# Side-chain substitutions at the interface of a minibinder and a nucleoside diphosphate kinase

The starting design was a helical minibinder of 92 residues that could not be placed with confidence on its target, the nucleoside diphosphate kinase of Acetivibrio thermocellus. All structures and binding outcomes described here were predicted by computation, and none was measured.

Starting design: SLAARVERAARNPESEEAKELARQLRRESEGDPRWRRAFDRAFARRDVERMQEAFFRFLGRRAGLGAESSEAGRRYARYFVKSELEWERAAS

Target: MERTLVILKPDSVKRKLVGEIISRFEKRNFTILHLKMMNIDRELACEHYSHVKDKPFFNDMIDYITSGPVVVMVLSGYRVIEAVRSMVGATSNFDSKPGTIRGDYGYHRFENLIHASDSCESAEIEIKRFFPELDS

This is the structural model for those sequences.
Amino acid sequence: MERTLVILKPDSVKRKLVGEIISRFEKRNFTILHLKMMNIDRELACEHYSHVKDKPFFNDMIDYITSGPVVVMVLSGYRVIEAVRSMVGATSNFDSKPGTIRGDYGYHRFENLIHASDSCESAEIEIKRFFPELDS
Amino acid sequence: SLAARVERAARNPESEEAKELARQLRRESEGDPRWRRAFDRAFARRDVERMQEAFFRFLGRRAGLGAESSEAGRRYARYFVKSELEWERAAS
Repeated sequence: MERTLVILKPDSVKRKLVGEIISRFEKRNFTILHLKMMNIDRELACEHYSHVKDKPFFNDMIDYITSGPVVVMVLSGYRVIEAVRSMVGATSNFDSKPGTIRGDYGYHRFENLIHASDSCESAEIEIKRFFPELDS
Repeated sequence: SLAARVERAARNPESEEAKELARQLRRESEGDPRWRRAFDRAFARRDVERMQEAFFRFLGRRAGLGAESSEAGRRYARYFVKSELEWERAAS
């Protein structure tokens, strides 16, 4: 079954949206395979965002994702990668339609609540990165 | 000074100094609701020219840019706005 990685970012946790967002995934009949709260340290954050390391906003992205606890989960289901990305909304909170997570709750132009894997390849890499305990 | 940092950043916007300046100014803009509202409104509309203008005015007042450094300030404002839009796309 297809899998995806989701990170509820520090703003989702601070704004107490964790239960609301998880509820949306469960109501879409996706299976939660793994779920944990963690603090992402700077080394892990730099690995995750390595393809934007040369951009002027890189350090701001690292500061944001490391600013507080996050909730990380693995979801499985039929076409879950595309489905979850559709539920998240557009990259910009301002472009996201009502009914999506970002459209309903997004406020800040940079704190955009949630990360979801964008491909099967990225999902498997990210699952290993955030859930290394699953490698036997 | 801040004006000197802006001039150096405009000459080499990919430098670590320019990136740190952008980080600082972004944080400072969060503490100024007047500038924040103008920039956020333009950002929501994808009005790049108004974004650049709003940031240039914010930068000019904070840095005290003179006539000879105004072109550097405008060049840095274009870079800053490009970076903000790139960040939004990368934050998906």

Each trial introduced one or more substitutions into the template, meaning the best binder design up to that point.

## Trial 1

A22→Y made predicted binding much stronger. The binder now adopted a defined pose, with Y22 in helix 2 resting against target P56 and F57. An aromatic ring offers proline and phenylalanine a broad surface that alanine lacks, which probably helped anchor the helix. This variant became the template.

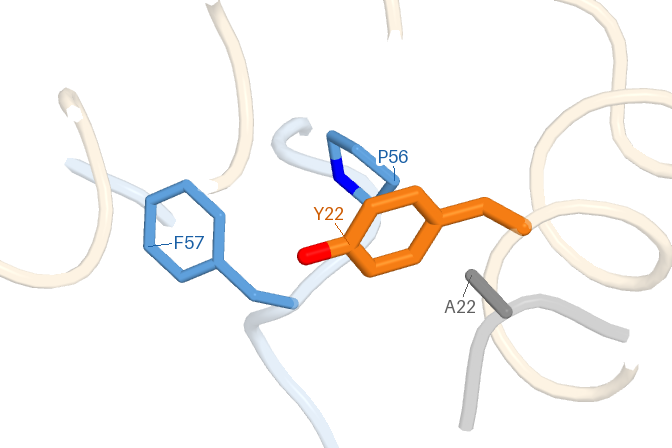
A22→Y beside target P56 and F57, with the old side chain in gray, the new one in orange and target residues in blue. The close-ups each come from a single predicted structure, whose polar contacts are dashed; the text follows the consensus of the predictions, so the two can differ.

## Trial 2

With Y22→M/F55→M/F80→Y/E88→D, predicted binding was weaker, and the template was retained. Binder M22 only grazed target P56 and no longer met F57. In helix 5, D88 kept the hydrogen bond to target S92 but lay near the like-charged target D95. Binder positions 55 and 80 had no lasting contacts, while salt bridges from binder E30 to target R109 and binder E86 to target K55 disappeared. Loss of the ring and charge repulsion were both plausible causes.

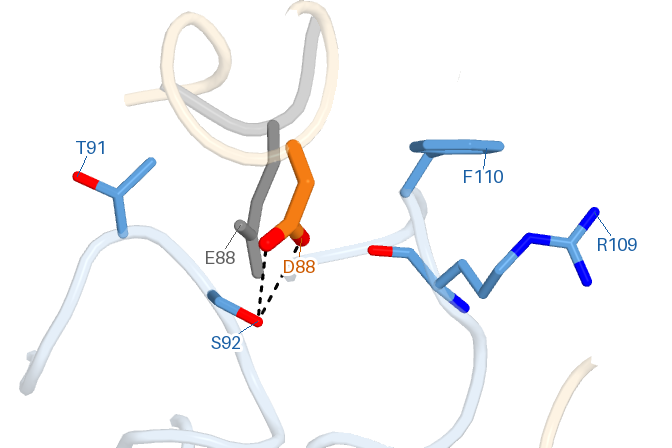
E88→D with target T91, S92, R109 and F110.

## Trial 3

A18→F/S29→A/F39→Y/E53→R strengthened predicted binding and was carried forward. Unlike alanine, F18 in helix 2 reached target P56. Y39 in helix 3 lay against target R109, as phenylalanine had, and binder positions 29 and 53 stayed out of contact. Binder R23 also gained a salt bridge to target D63, and binder W35 met target R109. Fuller coverage of the proline may have helped, although no substitution was tested alone.

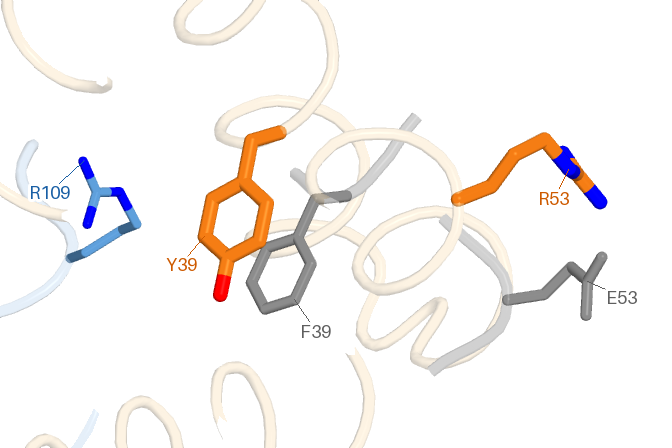
F39→Y/E53→R with target R109.

## Trial 4

Predicted binding was much weaker after Y22→V/R46→Y/R89→Y/S92→Q, and the set was discarded. No reliable pose remained. In the template, Y22 had covered target P56 and F57, while the loop residue R46 had formed a hydrogen bond to target S92 and a salt bridge to target D95. Binder R89 and S92 had touched target T91, the former only lightly. Removing the aromatic anchor and a charge pair together may have undone the interface.

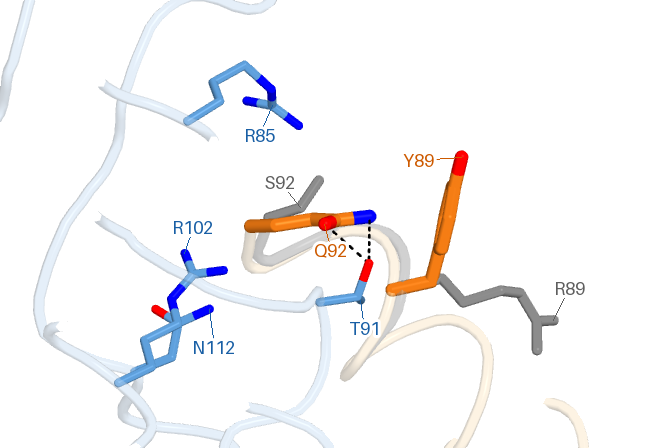
S92→Q/R89→Y with target R85, T91, R102 and N112.

## Trial 5

G60→A/A67→S/Y79→H/W87→R gave slightly stronger predicted binding and became the template. Of these positions, only 87, in helix 5, contacted the target. Tryptophan had lain against target F57, D60, M61 and F110; arginine gave up M61 but added a salt bridge to D60. Its long, positively tipped chain seemed suited to an aromatic patch bordered by an acid. Binder R23 lost its salt bridges to target D60 and D63, which perhaps limited the gain.

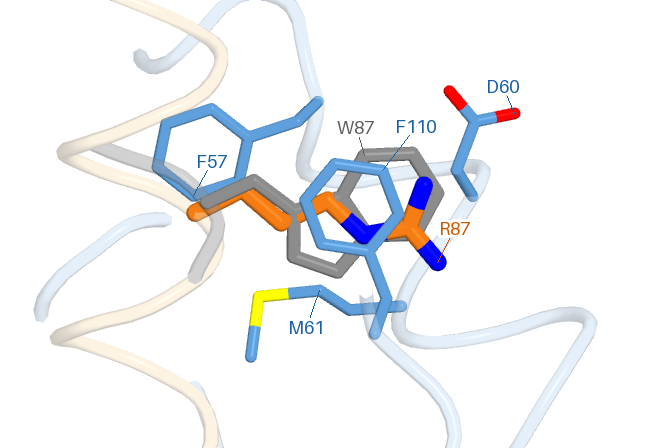
W87→R with target F57, D60, M61 and F110.

## Trial 6

K19→R/D40→E/F43→R/E71→R weakened predicted binding and was not kept. In helix 3, F43 had nestled against target F94, R109 and F110, whereas R43 instead paired with target D95. Binder E40 preserved the salt bridge to target R109 and reached F94. Binder position 19 still met target P56, and binder position 71 remained out of contact. Trading aromatic packing for a charge pair may have been costly in this combination.

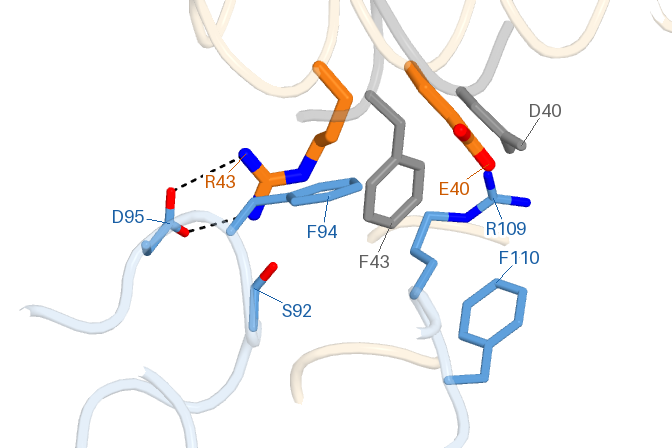
F43→R/D40→E with target S92, F94, D95, R109 and F110.

## Trial 7

The variant Y22→M/R23→L/S83→L/E84→D had much weaker predicted binding, so the template stood. Binder M22 again lost target F57 and scarcely reached P56. Binder position 23 remained marginal, while in helix 5, L83 settled against target P56 and D84 kept the contact with target F110. Binder A90 also parted from target F57, so poorer coverage of that ring was a likely contributor.

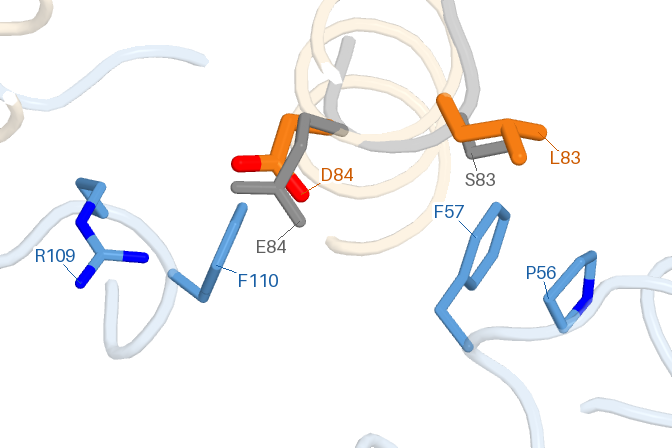
E84→D/S83→L with target P56, F57, R109 and F110.

## Trial 8

S1→D/K19→R/Y39→F/R87→Y led to weaker predicted binding and was set aside. Binder Y87 reached target M61 but gave up the salt bridge to D60, and binder F43 separated from target F110. Binder positions 19 and 39 kept their partners, target P56 and R109, and the binder's N-terminus stayed free. Either lost interaction could have mattered.

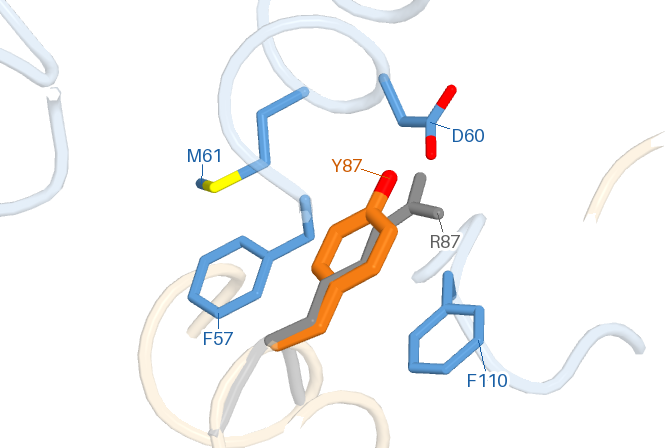
R87→Y with target F57, D60, M61 and F110.

## Trial 9

Predicted binding was essentially unchanged by F43→R/E84→D/R87→W/S92→D, and the template was retained. Binder R43 paired with target D95 and this time stayed against F94 and R109, despite sharing the latter's charge. Binder D84 exchanged target F110 for a salt bridge to R109, and binder D92 left target T91 to pair with R85 and R102. Binder W87 regained target M61 but could not form the bridge to D60, while binder E30 and Y39 lost target R109. Gains and losses apparently cancelled.

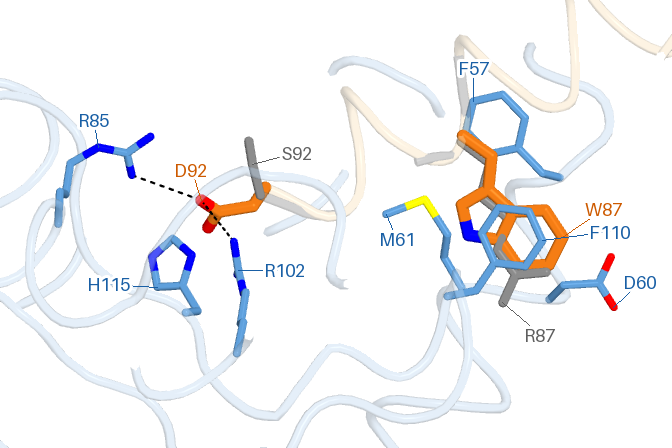
S92→D/R87→W with target F57, D60, M61, R85, R102, F110 and H115.

## Trial 10

S1→D/S67→P/S83→L/R87→Y left predicted binding about the same and was not adopted. Binder L83 rested on target P56 and F57, which serine had only skimmed, and binder Y87 again traded the salt bridge to target D60 for contact with M61. Binder positions 1 and 67 stayed clear of the interface. Either the added packing compensated, or that salt bridge was worth little.

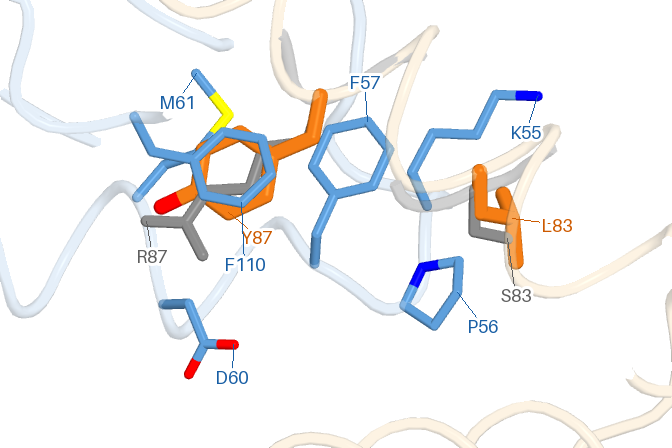
R87→Y/S83→L with target K55, P56, F57, D60, M61 and F110.

## Trial 11

For K19→R/Y76→F/S83→V/R87→Y, predicted binding was weaker, and the template stood. Binder R19 added a hydrogen bond to the backbone of target D54, binder V83 met target P56 and F57, and binder position 76 had no partner. Binder Y87 again lacked the salt bridge to target D60. In addition, binder Y22 lost target F57 and binder F43 lost target F110, and these aromatic contacts may have outweighed the additions.

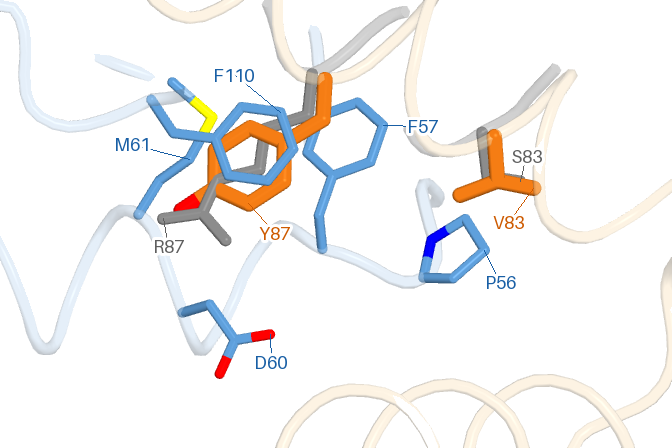
R87→Y/S83→V with target P56, F57, D60, M61 and F110.

## Trial 12

R26→L/M51→V/A60→L/R87→K greatly weakened predicted binding and was discarded. Binder K87 stayed against target F57 and F110 but, despite its charge, lost D60. In helix 2, L26 removed a positive charge near target R109 and only brushed target D60. Yet binder E30 and D40 lost their salt bridges to that arginine, and binder F43 lost its contact with it, suggesting wider disruption. Positions 51 and 60 in binder helix 4 had no steady partners, though they might have altered the binder's own packing.

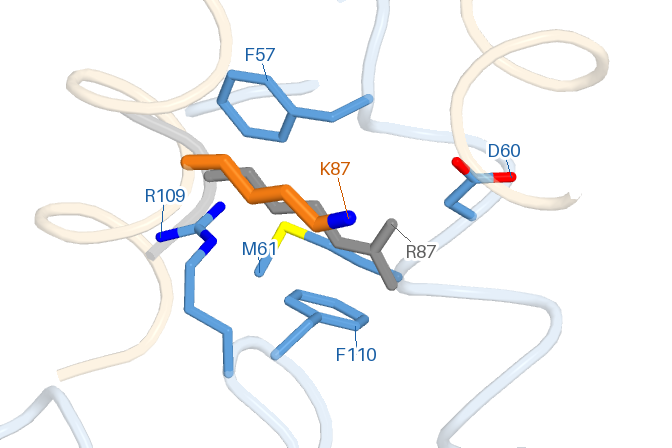
R87→K with target F57, D60, M61, R109 and F110.

## Trial 13

K19→R/D40→E/F43→R/S83→Y made no appreciable difference to predicted binding, and the template was kept. Binder R43 abandoned the aromatic patch for polar bonds to target S92 and D95, while binder E40 still paired with target R109. Binder R19 bonded to the backbone of target D54, and binder Y83 lay more fully against target P56 and F57 than serine had. The set differed from trial 6 only in carrying S83→Y instead of E71→R, so the new ring may have offset a loss.

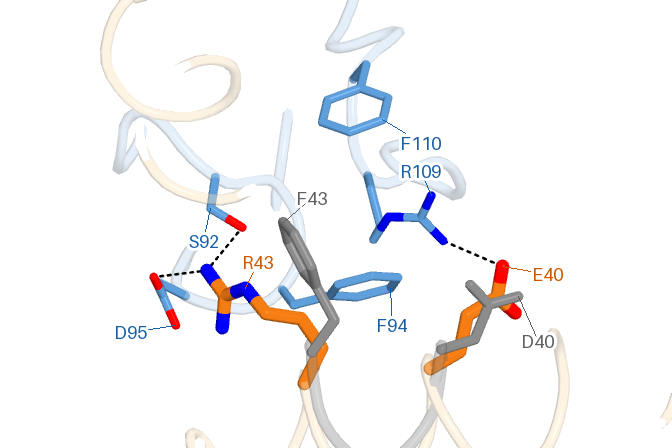
F43→R/D40→E with target S92, F94, D95, R109 and F110.

## Trial 14

After Y22→M/Y39→F/Y76→F/R87→L, predicted binding was far weaker, and the variant was dropped. Binder M22 made no lasting contact, and binder L87 touched target F57, M61 and F110 but not D60. Binder F39 still met target R109, and binder position 76 remained free. Binder F43 and E84 both lost target F110. The result again implicated the missing Y22 ring, although leucine at 87 may have contributed.

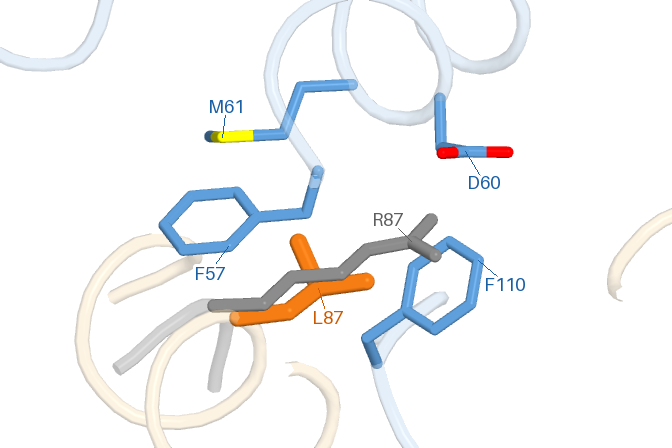
R87→L with target F57, D60, M61 and F110.

## Trial 15

With R23→F/R46→K/E88→L/A90→E, predicted binding held roughly level, and nothing was carried forward. Binder F23 spread over target N59, D60 and D63, where arginine had been marginal, and binder K46 preserved the salt bridge to target D95. Binder L88 touched target T91 and S92 without the former hydrogen bond, and binder E90 kept target F57 while exchanging M61 for V52. The backbone of binder A91 lost its hydrogen bonds to target K9 and N112. New packing seemingly balanced the lost polar bonds.

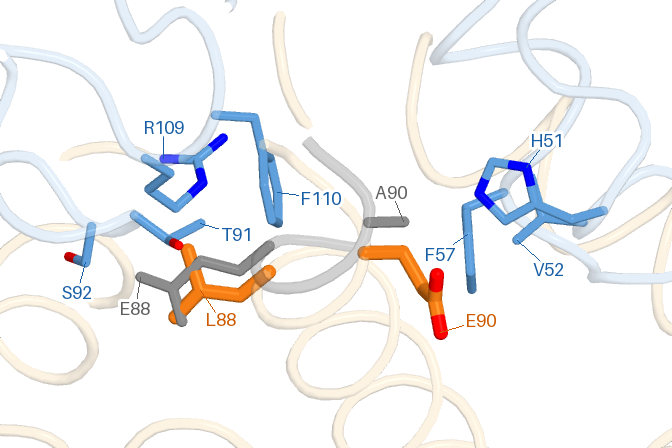
E88→L/A90→E with target H51, V52, F57, T91, S92, R109 and F110.

## Trial 16

D40→W alone weakened predicted binding and was rejected. Tryptophan lay against target F94 and R109 but could not replace aspartate's salt bridge to R109. Binder Y39 and F43 also lost that arginine, and F43 lost target F110. The bulky ring probably displaced its helix 3 neighbours as well as removing a complementary charge.

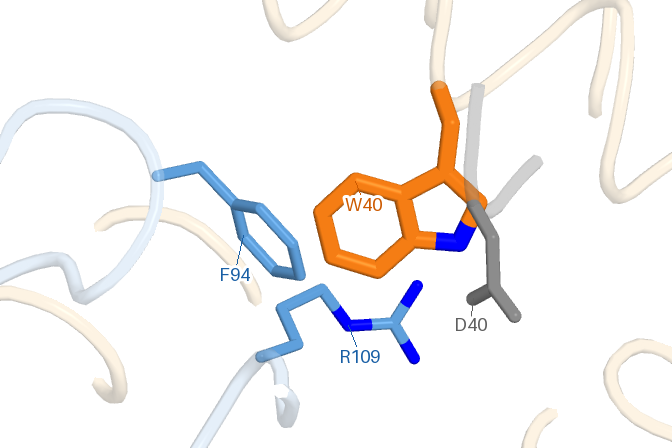
D40→W with target F94 and R109.

## The final design and the preferences of the target

The best design was the template from trial 5, carrying A18→F/A22→Y/S29→A/F39→Y/E53→R/G60→A/A67→S/Y79→H/W87→R. Its predicted binding was much stronger than that of the starting design, and its interface was modelled with moderate confidence.

Final design: SLAARVERAARNPESEEFKELYRQLRREAEGDPRWRRAYDRAFARRDVERMQRAFFRFLARRAGLGSESSEAGRRYARHFVKSELERERAAS

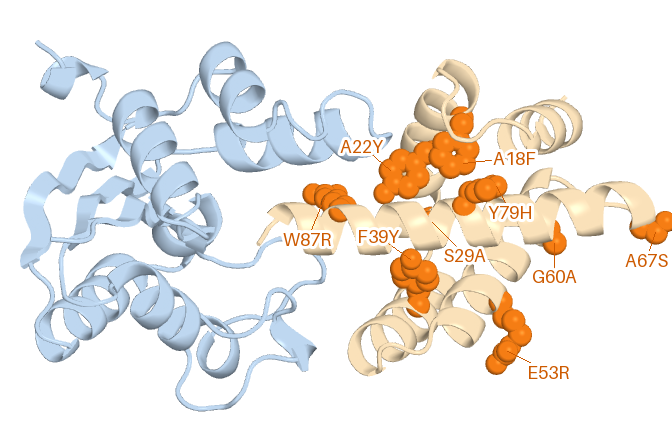
The final complex, with the target in pale blue, the binder in pale orange and side chains that differ from the start as orange spheres.

The predictions most clearly favored aromatic coverage of target P56 and F57. Binder Y22 produced a large gain by itself, and every set replacing it with methionine or valine fared worse. Binder F18 extended this coverage, and leucine or tyrosine at binder position 83 appeared in sets that held level.

Around target R109, F94 and F110, the predictions favored acids at binder positions 30 and 40 beside rings at 39 and 43. Tryptophan at 40 was disfavored, and sets with arginine at 43 at best broke even. Either arginine or lysine at binder position 46 could pair with target D95.

At binder position 87, the predictions leaned toward arginine, which spanned target F57 and F110 while pairing with D60. Tryptophan and tyrosine were tolerated in some combinations, whereas lysine and leucine appeared only in sets with much weaker predicted binding. Helix 5 also supplied polar contacts from E86 to target K55, from E88 to target S92, and from the A91 backbone to target K9 and N112. Only the substitutions at binder positions 22 and 40 included tests of a single change, so the other preferences were more tentative.